Biochemist: The site on virulence-associated protein A' from Dichelobacter nodosus mixes leucines and aromatic rings with charged side chains. How does a nanobody cover the greasy parts without leaving polar groups stranded?

The target: MAPQRMKNPPHPGLLIKSDLDGLGINITEAAKALDVTRAALSEIINGKRGISAKMAWKLSKAFTNSDPEFWLALQAKYDLSQVGEQCADKVRVLWQPSSLDNEGIEVNSSENKVK

The starting nanobody: QVQLVESGGGSVQAGGSLRLSCAASGKLSDDGNVGWFRQAPGKEREGVAALMIVVDRPYYADSVKGRFTVSLDNAKNTVYLQMNSLKPEDTALYYCAASEPESLRVFNQRIYQYWGQGTQVTVSA

A model of the two together, with the target as the first chain:
Amino acid sequence: MAPQRMKNPPHPGLLIKSDLDGLGINITEAAKALDVTRAALSEIINGKRGISAKMAWKLSKAFTNSDPEFWLALQAKYDLSQVGEQCADKVRVLWQPSSLDNEGIEVNSSENKVK
Amino acid sequence: QVQLVESGGGSVQAGGSLRLSCAASGKLSDDGNVGWFRQAPGKEREGVAALMIVVDRPYYADSVKGRFTVSLDNAKNTVYLQMNSLKPEDTALYYCAASEPESLRVFNQRIYQYWGQGTQVTVSA
């Protein structure tokens, strides 16, 4: 069963902005603390740039009740929400699990005598 | 606008269990936190457990880690707090709260805009 997708997850930059605003830390101070440029941080906060693995590590150091996987999970949920399932309409199934055995229909074909 | 109503409180002997429920009357924000706070007589209200909804990440106060579990049932729009191995010091009025937007400051009461009226939990020795 596929996991239920959140329809409108926020860009992870909203979380960063929420906490910086609550802490009274401006973007220039935060960028210095994160060892990134102000421009890079601003793009993330404004939803123009996603969180890379490198940035996820930096954020996990700055917000110690998070870890890099936390930030990457936020980014993944956002990315999936921005893309509709139709992007895969032309993809061919290469493999799927089946109630038939792994050798496929041959087992069910031998049972066809029973139809 | 979200209205929150807690239930499941009551009296129990130490070592017992209770499950609190918090029914939300509107859709909880996908980009928010839900939290449980408690206030014992003569004490300030304190955070107990919280959940960041987007990634289903729980947080617990040190005093309840390993004993309490917070969860969200999206289909029922209901937040739960399972409380096991209860102690007399867990006696308090328990509040459900919800925030928008999300915040890592999960036990900061100021991030929460919506609060229930509370449900009493009493744990006798």
């Amino acid at each position: 069963m596929a996991p239920q997708r959140m329809k409108n997850p926020p860009h992870p930059g909203l979380l960063i902005k929420s906490d910086l605003d609550g802490l009274g830390i401006n973007i220039t101070e935060a960028a210095k603390a994160l060892d990134v440029t102000r421009a890079a941080l601003s793009e993330i906060i404004n939803g123009k740039r996603g969180i890379s693995a490198k940035m996820a590590w930096k954020l996990s150091k700055a917000f110690t009740n998070s870890d890099p996987e936390f930030w990457l999970a936020l980014q993944a949920k956002y990315d999936l929400s921005q893309v509709g399932e139709q992007c895969a309409d032309k993809v061919r199934v290469l493999w799927q699990p089946s109630s038939l055995d792994n050798e496929g229909i041959e087992v069910n074909s031998s049972e066809n005598k029973v139809k | 606008q979200v209205q929150l109503v807690e239930s499941g409180g009551g009296s129990v002997q130490a070592g017992g269990s209770l499950r609190l429920s918090c029914a939300a009357s509107g859709k909880l924000s996908d980009d928010g936190n839900v939290g449980w706070f408690r206030q014992a007589p003569g004490k300030e209200r304190e955070g107990v457990a919280a959940l960041m909804i987007v990634v289903d990440r729980p947080y617990y106060a040190d005093s309840v880690k390993g004993r309490f579990t917070v969860s969200l049932d999206n289909a029922k729009n209901t937040v739960y707090l399972q409380m096991n191995s209860l102690k007399p010091e867990d006696t308090a009025l328990y509040y459900c709260a919800a925030s928008e937007p999300e915040s890592l400051r999960v036990f900061n009461q100021r991030i929460y805009q919506y609060w229930g009226q509370g449900t009493q939990v009493t744990v006798s020795a």

Structural biologist: All the structures here are computed, and whether an edit scores above or below another design is a prediction about binding, unchecked by measurement. Numbering runs sequentially along each chain, without an antibody scheme. At the start, the nanobody's CDR1 lies by target Met6 and Pro10, CDR2 covers Phe70 and Leu74, and CDR3 reaches Leu15 and Asp19.

Biochemist: What comes of the first trial, D31N in CDR1 with P101V in CDR3?

Structural biologist: It scores above the start, so both edits carry forward. Asn31 still rests on target Pro10 and adds a hydrogen bond to the Asn8 backbone, plausibly because an amide can donate where a carboxylate cannot. Val101, like the proline, only grazes the target. Neither edit can be credited alone.

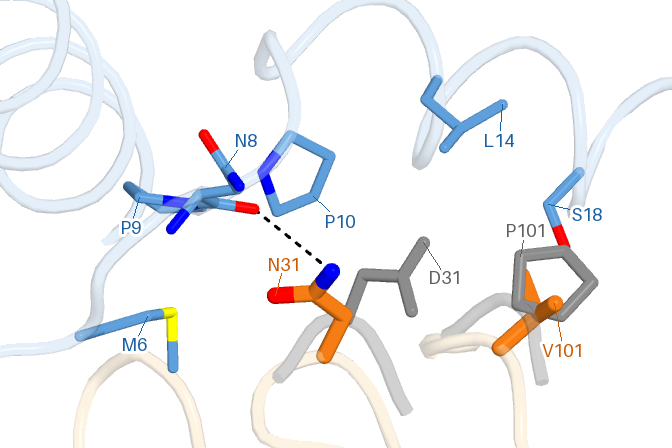
D31N and P101V near target Asn8, Pro10 and Ser18, with old side chains gray, new ones orange and target residues blue. These views use one predicted model apiece and draw its polar contacts as dashes; the text follows the consensus of the predictions, so the two can differ.

Biochemist: And D30P with R57G?

Structural biologist: That scores far below the best design so far. Pro30 hardly reaches target Met6, while glycine in CDR2 gives up Arg57's salt bridge to Asp67 and its packing on Phe70. The binder's Tyr59 also loses its hydrogen bond to the Asn65 backbone. I suspect mainly the missing arginine.

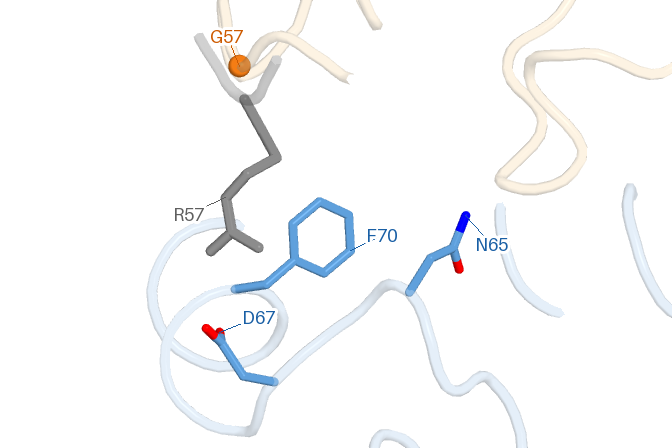
R57G with target Asn65, Asp67 and Phe70.

Biochemist: What about R57N, Y59F and R105V?

Structural biologist: The trio scores far below the best design so far. Asn57 still touches target Phe70 but cannot form a salt bridge with Asp67. Phe59 lacks the hydroxyl that bonded to Asn65, and Val105 in CDR3 replaces a salt bridge to Asp19 with mere packing. These polar losses may add up.

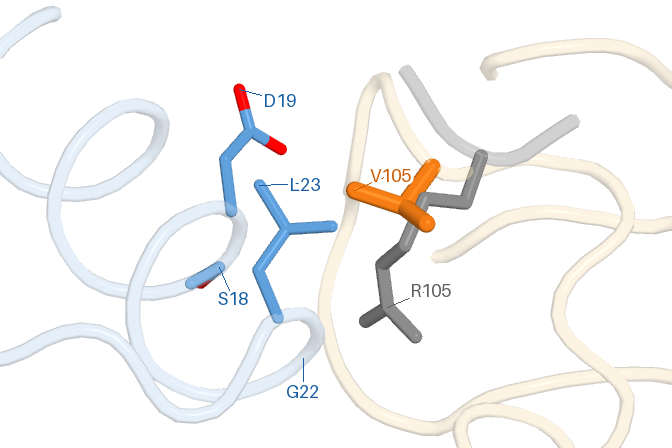
R105V with target Asp19, Gly22 and Leu23.

Biochemist: Staying in CDR3, how do E102V and S103H fare?

Structural biologist: They score far below the best design so far. Val102 keeps the glutamate's contacts with target Leu15 and Ser18, but His103 loses the serine's hydrogen bond to Asp19, and the binder's Leu104 slips off Asn65 and Ser66. That points toward the histidine.

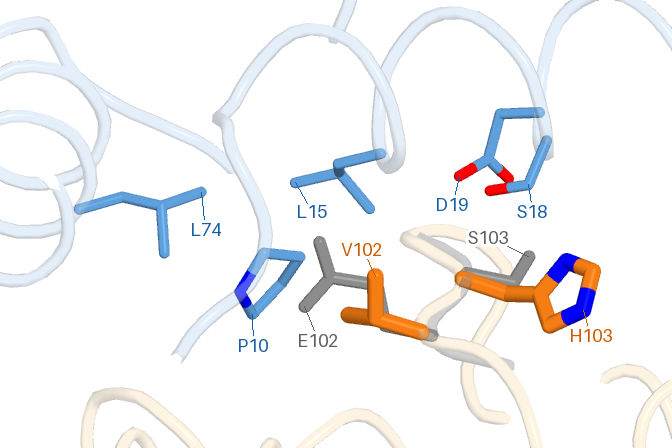
E102V and S103H with target Leu15, Ser18 and Asp19.

Biochemist: S103K together with L104N?

Structural biologist: This pair scores far below the best design so far, and no reliable binding arrangement emerges. Leu104 had nestled among target Leu15, Phe63, Phe70 and Trp71, a greasy pocket that should suit an amide poorly. Ser103's hydroxyl is gone too, so the blame may be shared.

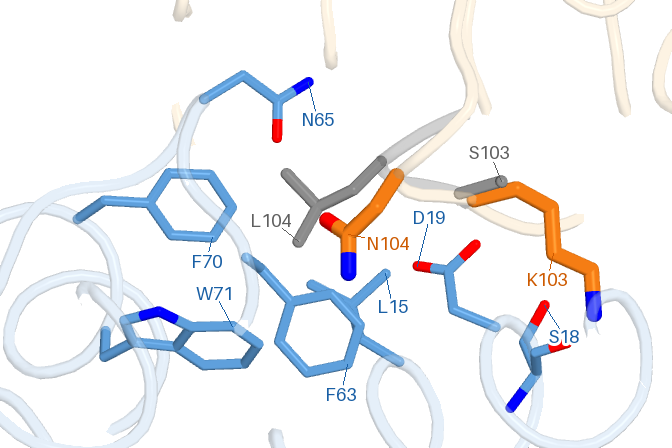
S103K and L104N laid onto the earlier design's pose, with target Asp19, Phe63, Phe70 and Trp71.

Biochemist: Suppose L104N comes with E102Q instead.

Structural biologist: Again it scores far below the best design so far, though with an interpretable pose. Gln102 preserves the old contacts. Asn104 keeps the backbone hydrogen bonds to target Asp19 and Asn65, and adds another to Asp19, but abandons Phe63, Phe70 and Trp71. The binder's Arg105 also loses its salt bridge. Extra hydrogen bonding apparently cannot replace a filled pocket.

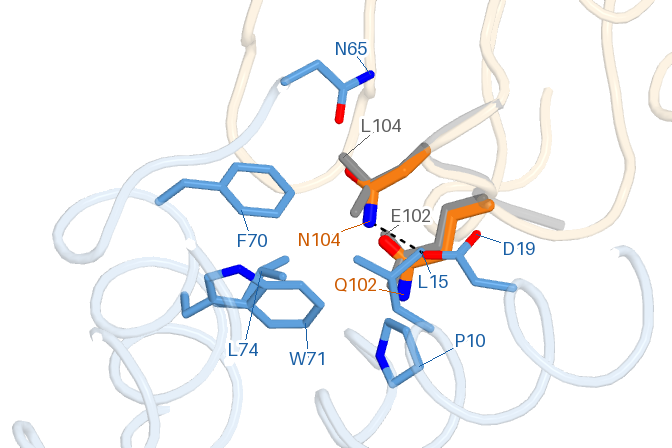
L104N and E102Q with target Leu15, Asp19, Phe70 and Trp71.

Biochemist: What happens with D30L, S103N and L104A?

Structural biologist: The result scores far below the best design so far, with a placement too uncertain for reading contacts. Alanine is nonpolar but probably too short to reach the aromatic rings as Leu104 did, though the other edits could contribute.

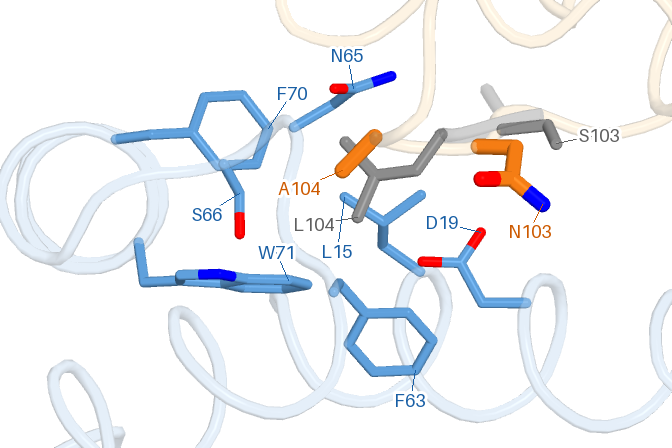
L104A and S103N with target Asp19, Phe63, Phe70 and Trp71.

Biochemist: And D30E, V55E and L104N?

Structural biologist: They score far below the best design so far, without settling into a trustworthy pose. Besides losing the pocket leucine, this swaps CDR2's Val55, which lay on target Phe70, Ala73 and Leu74, for a charge that would be costly to bury.

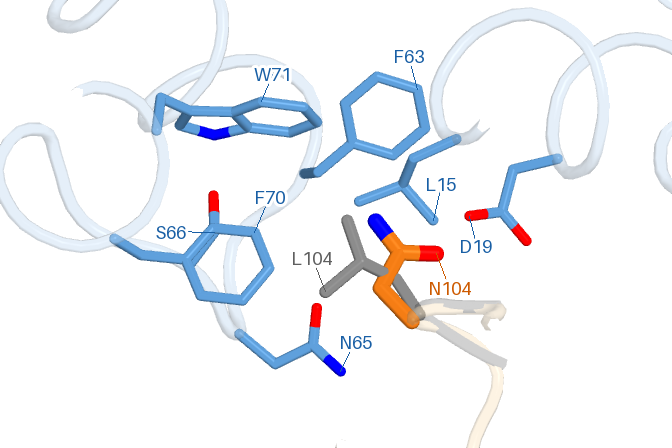
L104N laid onto the earlier design's pose, with target Leu15, Phe63, Phe70 and Trp71.

Biochemist: How about E102M, S103W and R105A?

Structural biologist: That combination scores below the best design so far. Met102 spreads over target Pro10, Leu15 and Leu74, and Trp103 lies on Ser18 and Gly22. But the serine's hydrogen bond and the arginine's salt bridge to Asp19 both vanish, as does the backbone bond to Ser18. The new packing seems insufficient compensation.

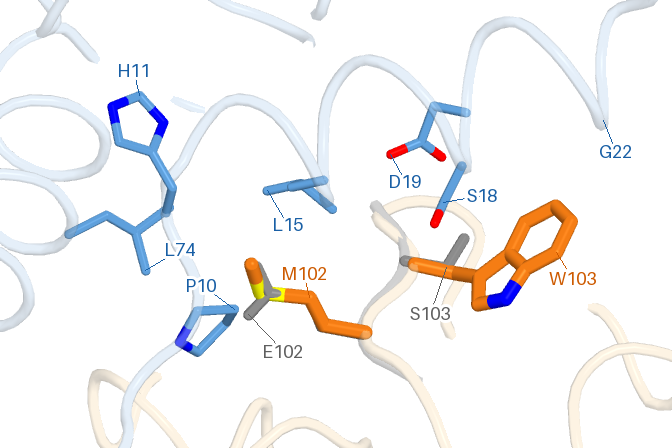
E102M and S103W with target Pro10, Leu15, Ser18 and Asp19.

Biochemist: E102P with R110S?

Structural biologist: It scores level with the best design so far, and neither edit is kept. Pro102 retains the contacts with target Leu15 and Ser18 and adds Leu14, suggesting the glutamate's charge is dispensable. Binder position 110 has no lasting contact either way.

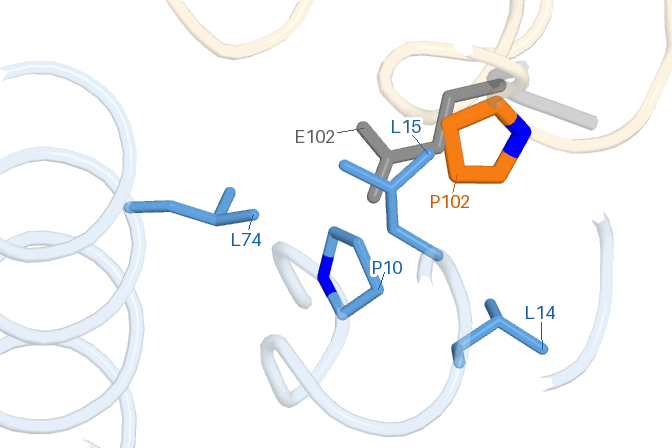
E102P with target Pro10, Leu14 and Leu15.

Biochemist: What do M52I, V55L and S99A do?

Structural biologist: They score about even with the best design so far and are set aside. In CDR2, Ile52 holds target Phe70 but lets go of the methionine's other partner, Leu15, while Leu55 covers the same patch as valine. Position 99 stays clear of the target. These conservative swaps appear tolerated.

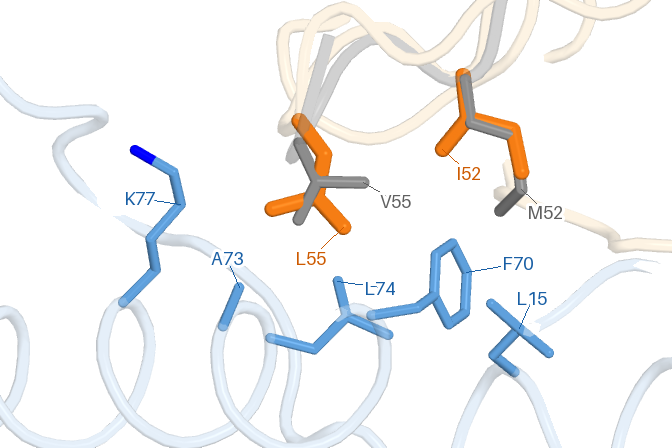
V55L and M52I with target Leu15, Phe70, Ala73 and Leu74.

Biochemist: And V54D, E102L and R105H?

Structural biologist: This trial scores far below the best design so far. Asp54 gains a salt bridge to target Lys77 but leaves the valine's partners, Met6 and Leu74, and the binder's Val55 loses Ala73, Leu74 and Lys77. Leu102 keeps the old contacts, while His105 trades the Asp19 salt bridge for a bond to its backbone. My inference is that the new charge disrupts CDR2's hydrophobic packing.

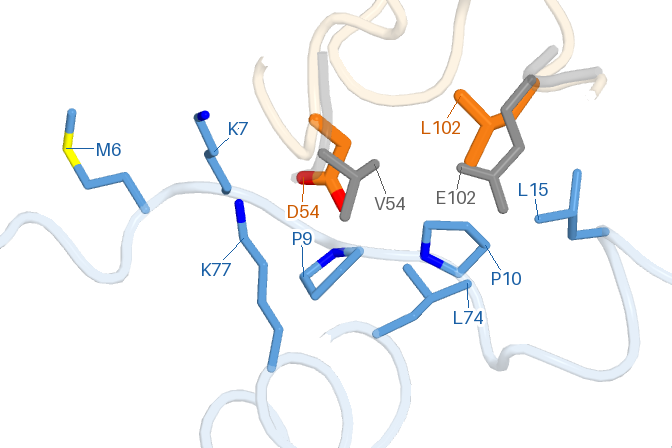
V54D and E102L with target Met6, Leu15, Leu74 and Lys77.

Biochemist: Where do M52I, V54I and E100R land?

Structural biologist: They score above the best design so far, and all carry forward. Ile54 moves from target Met6 and Leu74 to Pro9 and Lys77, whose ring and hydrocarbon stem suit a nonpolar partner. Ile52 again touches only Phe70, and Arg100 makes no stable contact. The binder's Glu102 gains Pro10, but CDR1 loses packing, so the contacts don't clearly explain the gain.

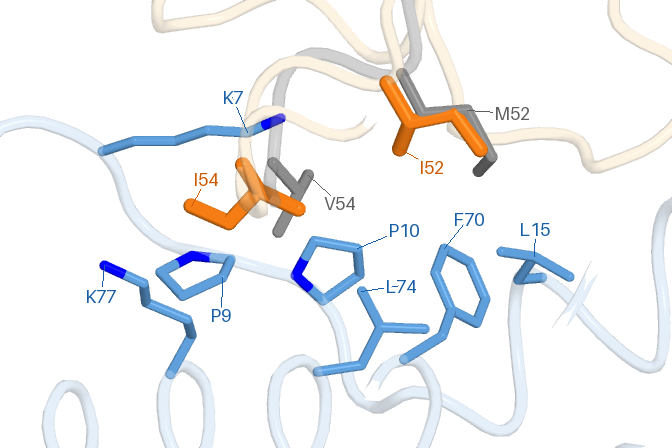
V54I and M52I with target Pro9, Phe70 and Lys77.

Biochemist: On that background, V55L, R105L and N108S?

Structural biologist: The variant scores on a par with the best design so far and isn't adopted. Leu55 adds target Lys77, and position 108 remains out of contact. Leu105 packs against Asp19, Gly22 and Leu23 without the arginine's salt bridge, so that bridge looks replaceable, at least in this combination.

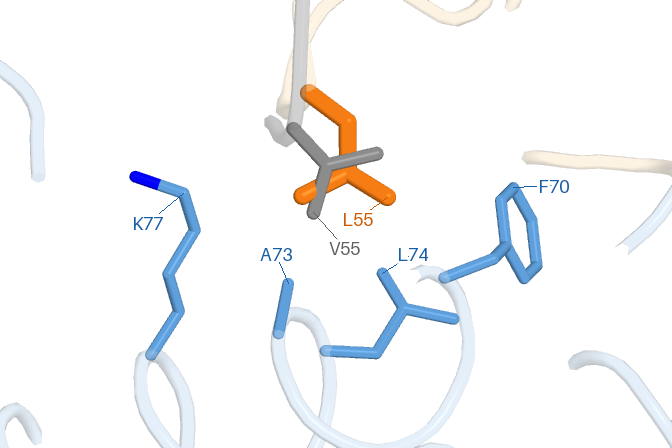
V55L with target Phe70, Ala73, Leu74 and Lys77.

Biochemist: What about V101M with E102I?

Structural biologist: They score much the same as the best design so far, which stands. Met101 sits on target Leu14 as the valine now does, and Ile102 keeps Leu15 but loses Pro10. The binder's Asn31 regains Asn8 and Pro10, with no net benefit.

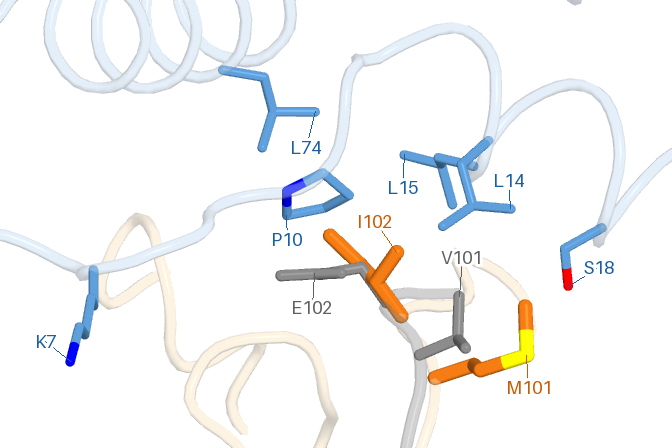
E102I and V101M with target Pro10, Leu14 and Leu15.

Biochemist: And V55L paired with E102I?

Structural biologist: That scores neither above nor below the best design so far, so it isn't kept. Leu55 adds target Lys77 and Ile102 trades Pro10 for Leu74, while the binder's Val101 leaves Leu14. Packing seems redistributed rather than improved.

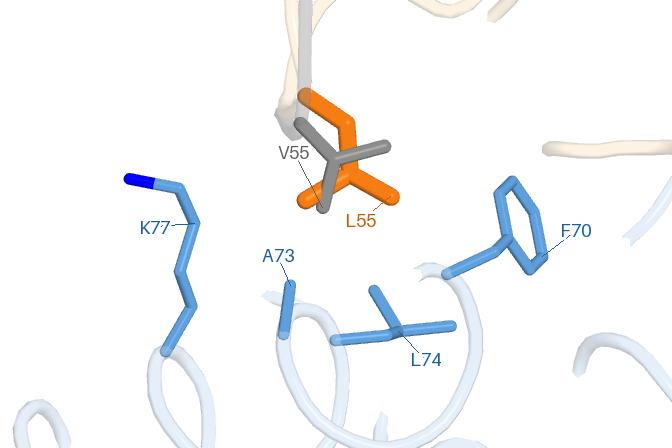
V55L with target Phe70, Ala73, Leu74 and Lys77.

Biochemist: Which design is best overall?

Structural biologist: The one carrying D31N, M52I, V54I, E100R and P101V, which scores above the start and has a confidently predicted interface.

Its sequence: QVQLVESGGGSVQAGGSLRLSCAASGKLSDNGNVGWFRQAPGKEREGVAALIIIVDRPYYADSVKGRFTVSLDNAKNTVYLQMNSLKPEDTALYYCAASRVESLRVFNQRIYQYWGQGTQVTVSA

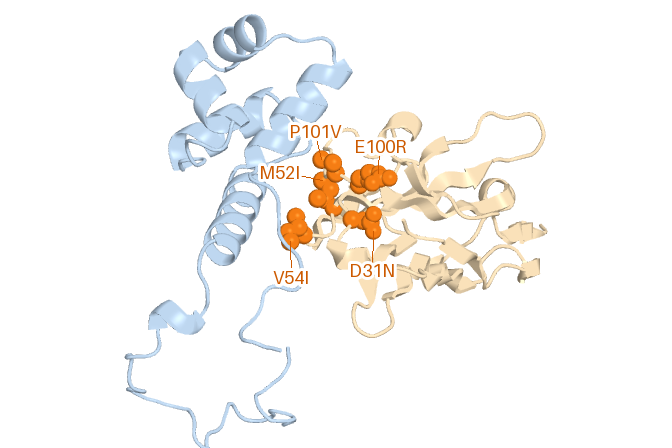
The final complex, with the target pale blue, the binder pale orange and side chains that differ from the start as orange spheres.

Biochemist: So what does this target want from a binder?

Structural biologist: The predictions favor leucine at binder position 104, filling the pocket of target Leu15, Phe63, Phe70 and Trp71 while its backbone bonds to Asp19 and Asn65. They favor aliphatic side chains at 52, 54 and 55, over Phe70, Leu74, Pro9 and Lys77. Around that core, they favor Ser103 bonding to Asp19, Arg57 pairing with Asp67, and Tyr59 reaching the Asn65 backbone. Position 105 accepts arginine or leucine, and 102 tolerates proline or isoleucine. Avoid a small or polar residue at 104, acids at 54 or 55, and replacing Ser103 or Arg57, bearing in mind that each warning is inferred from edits made in combination.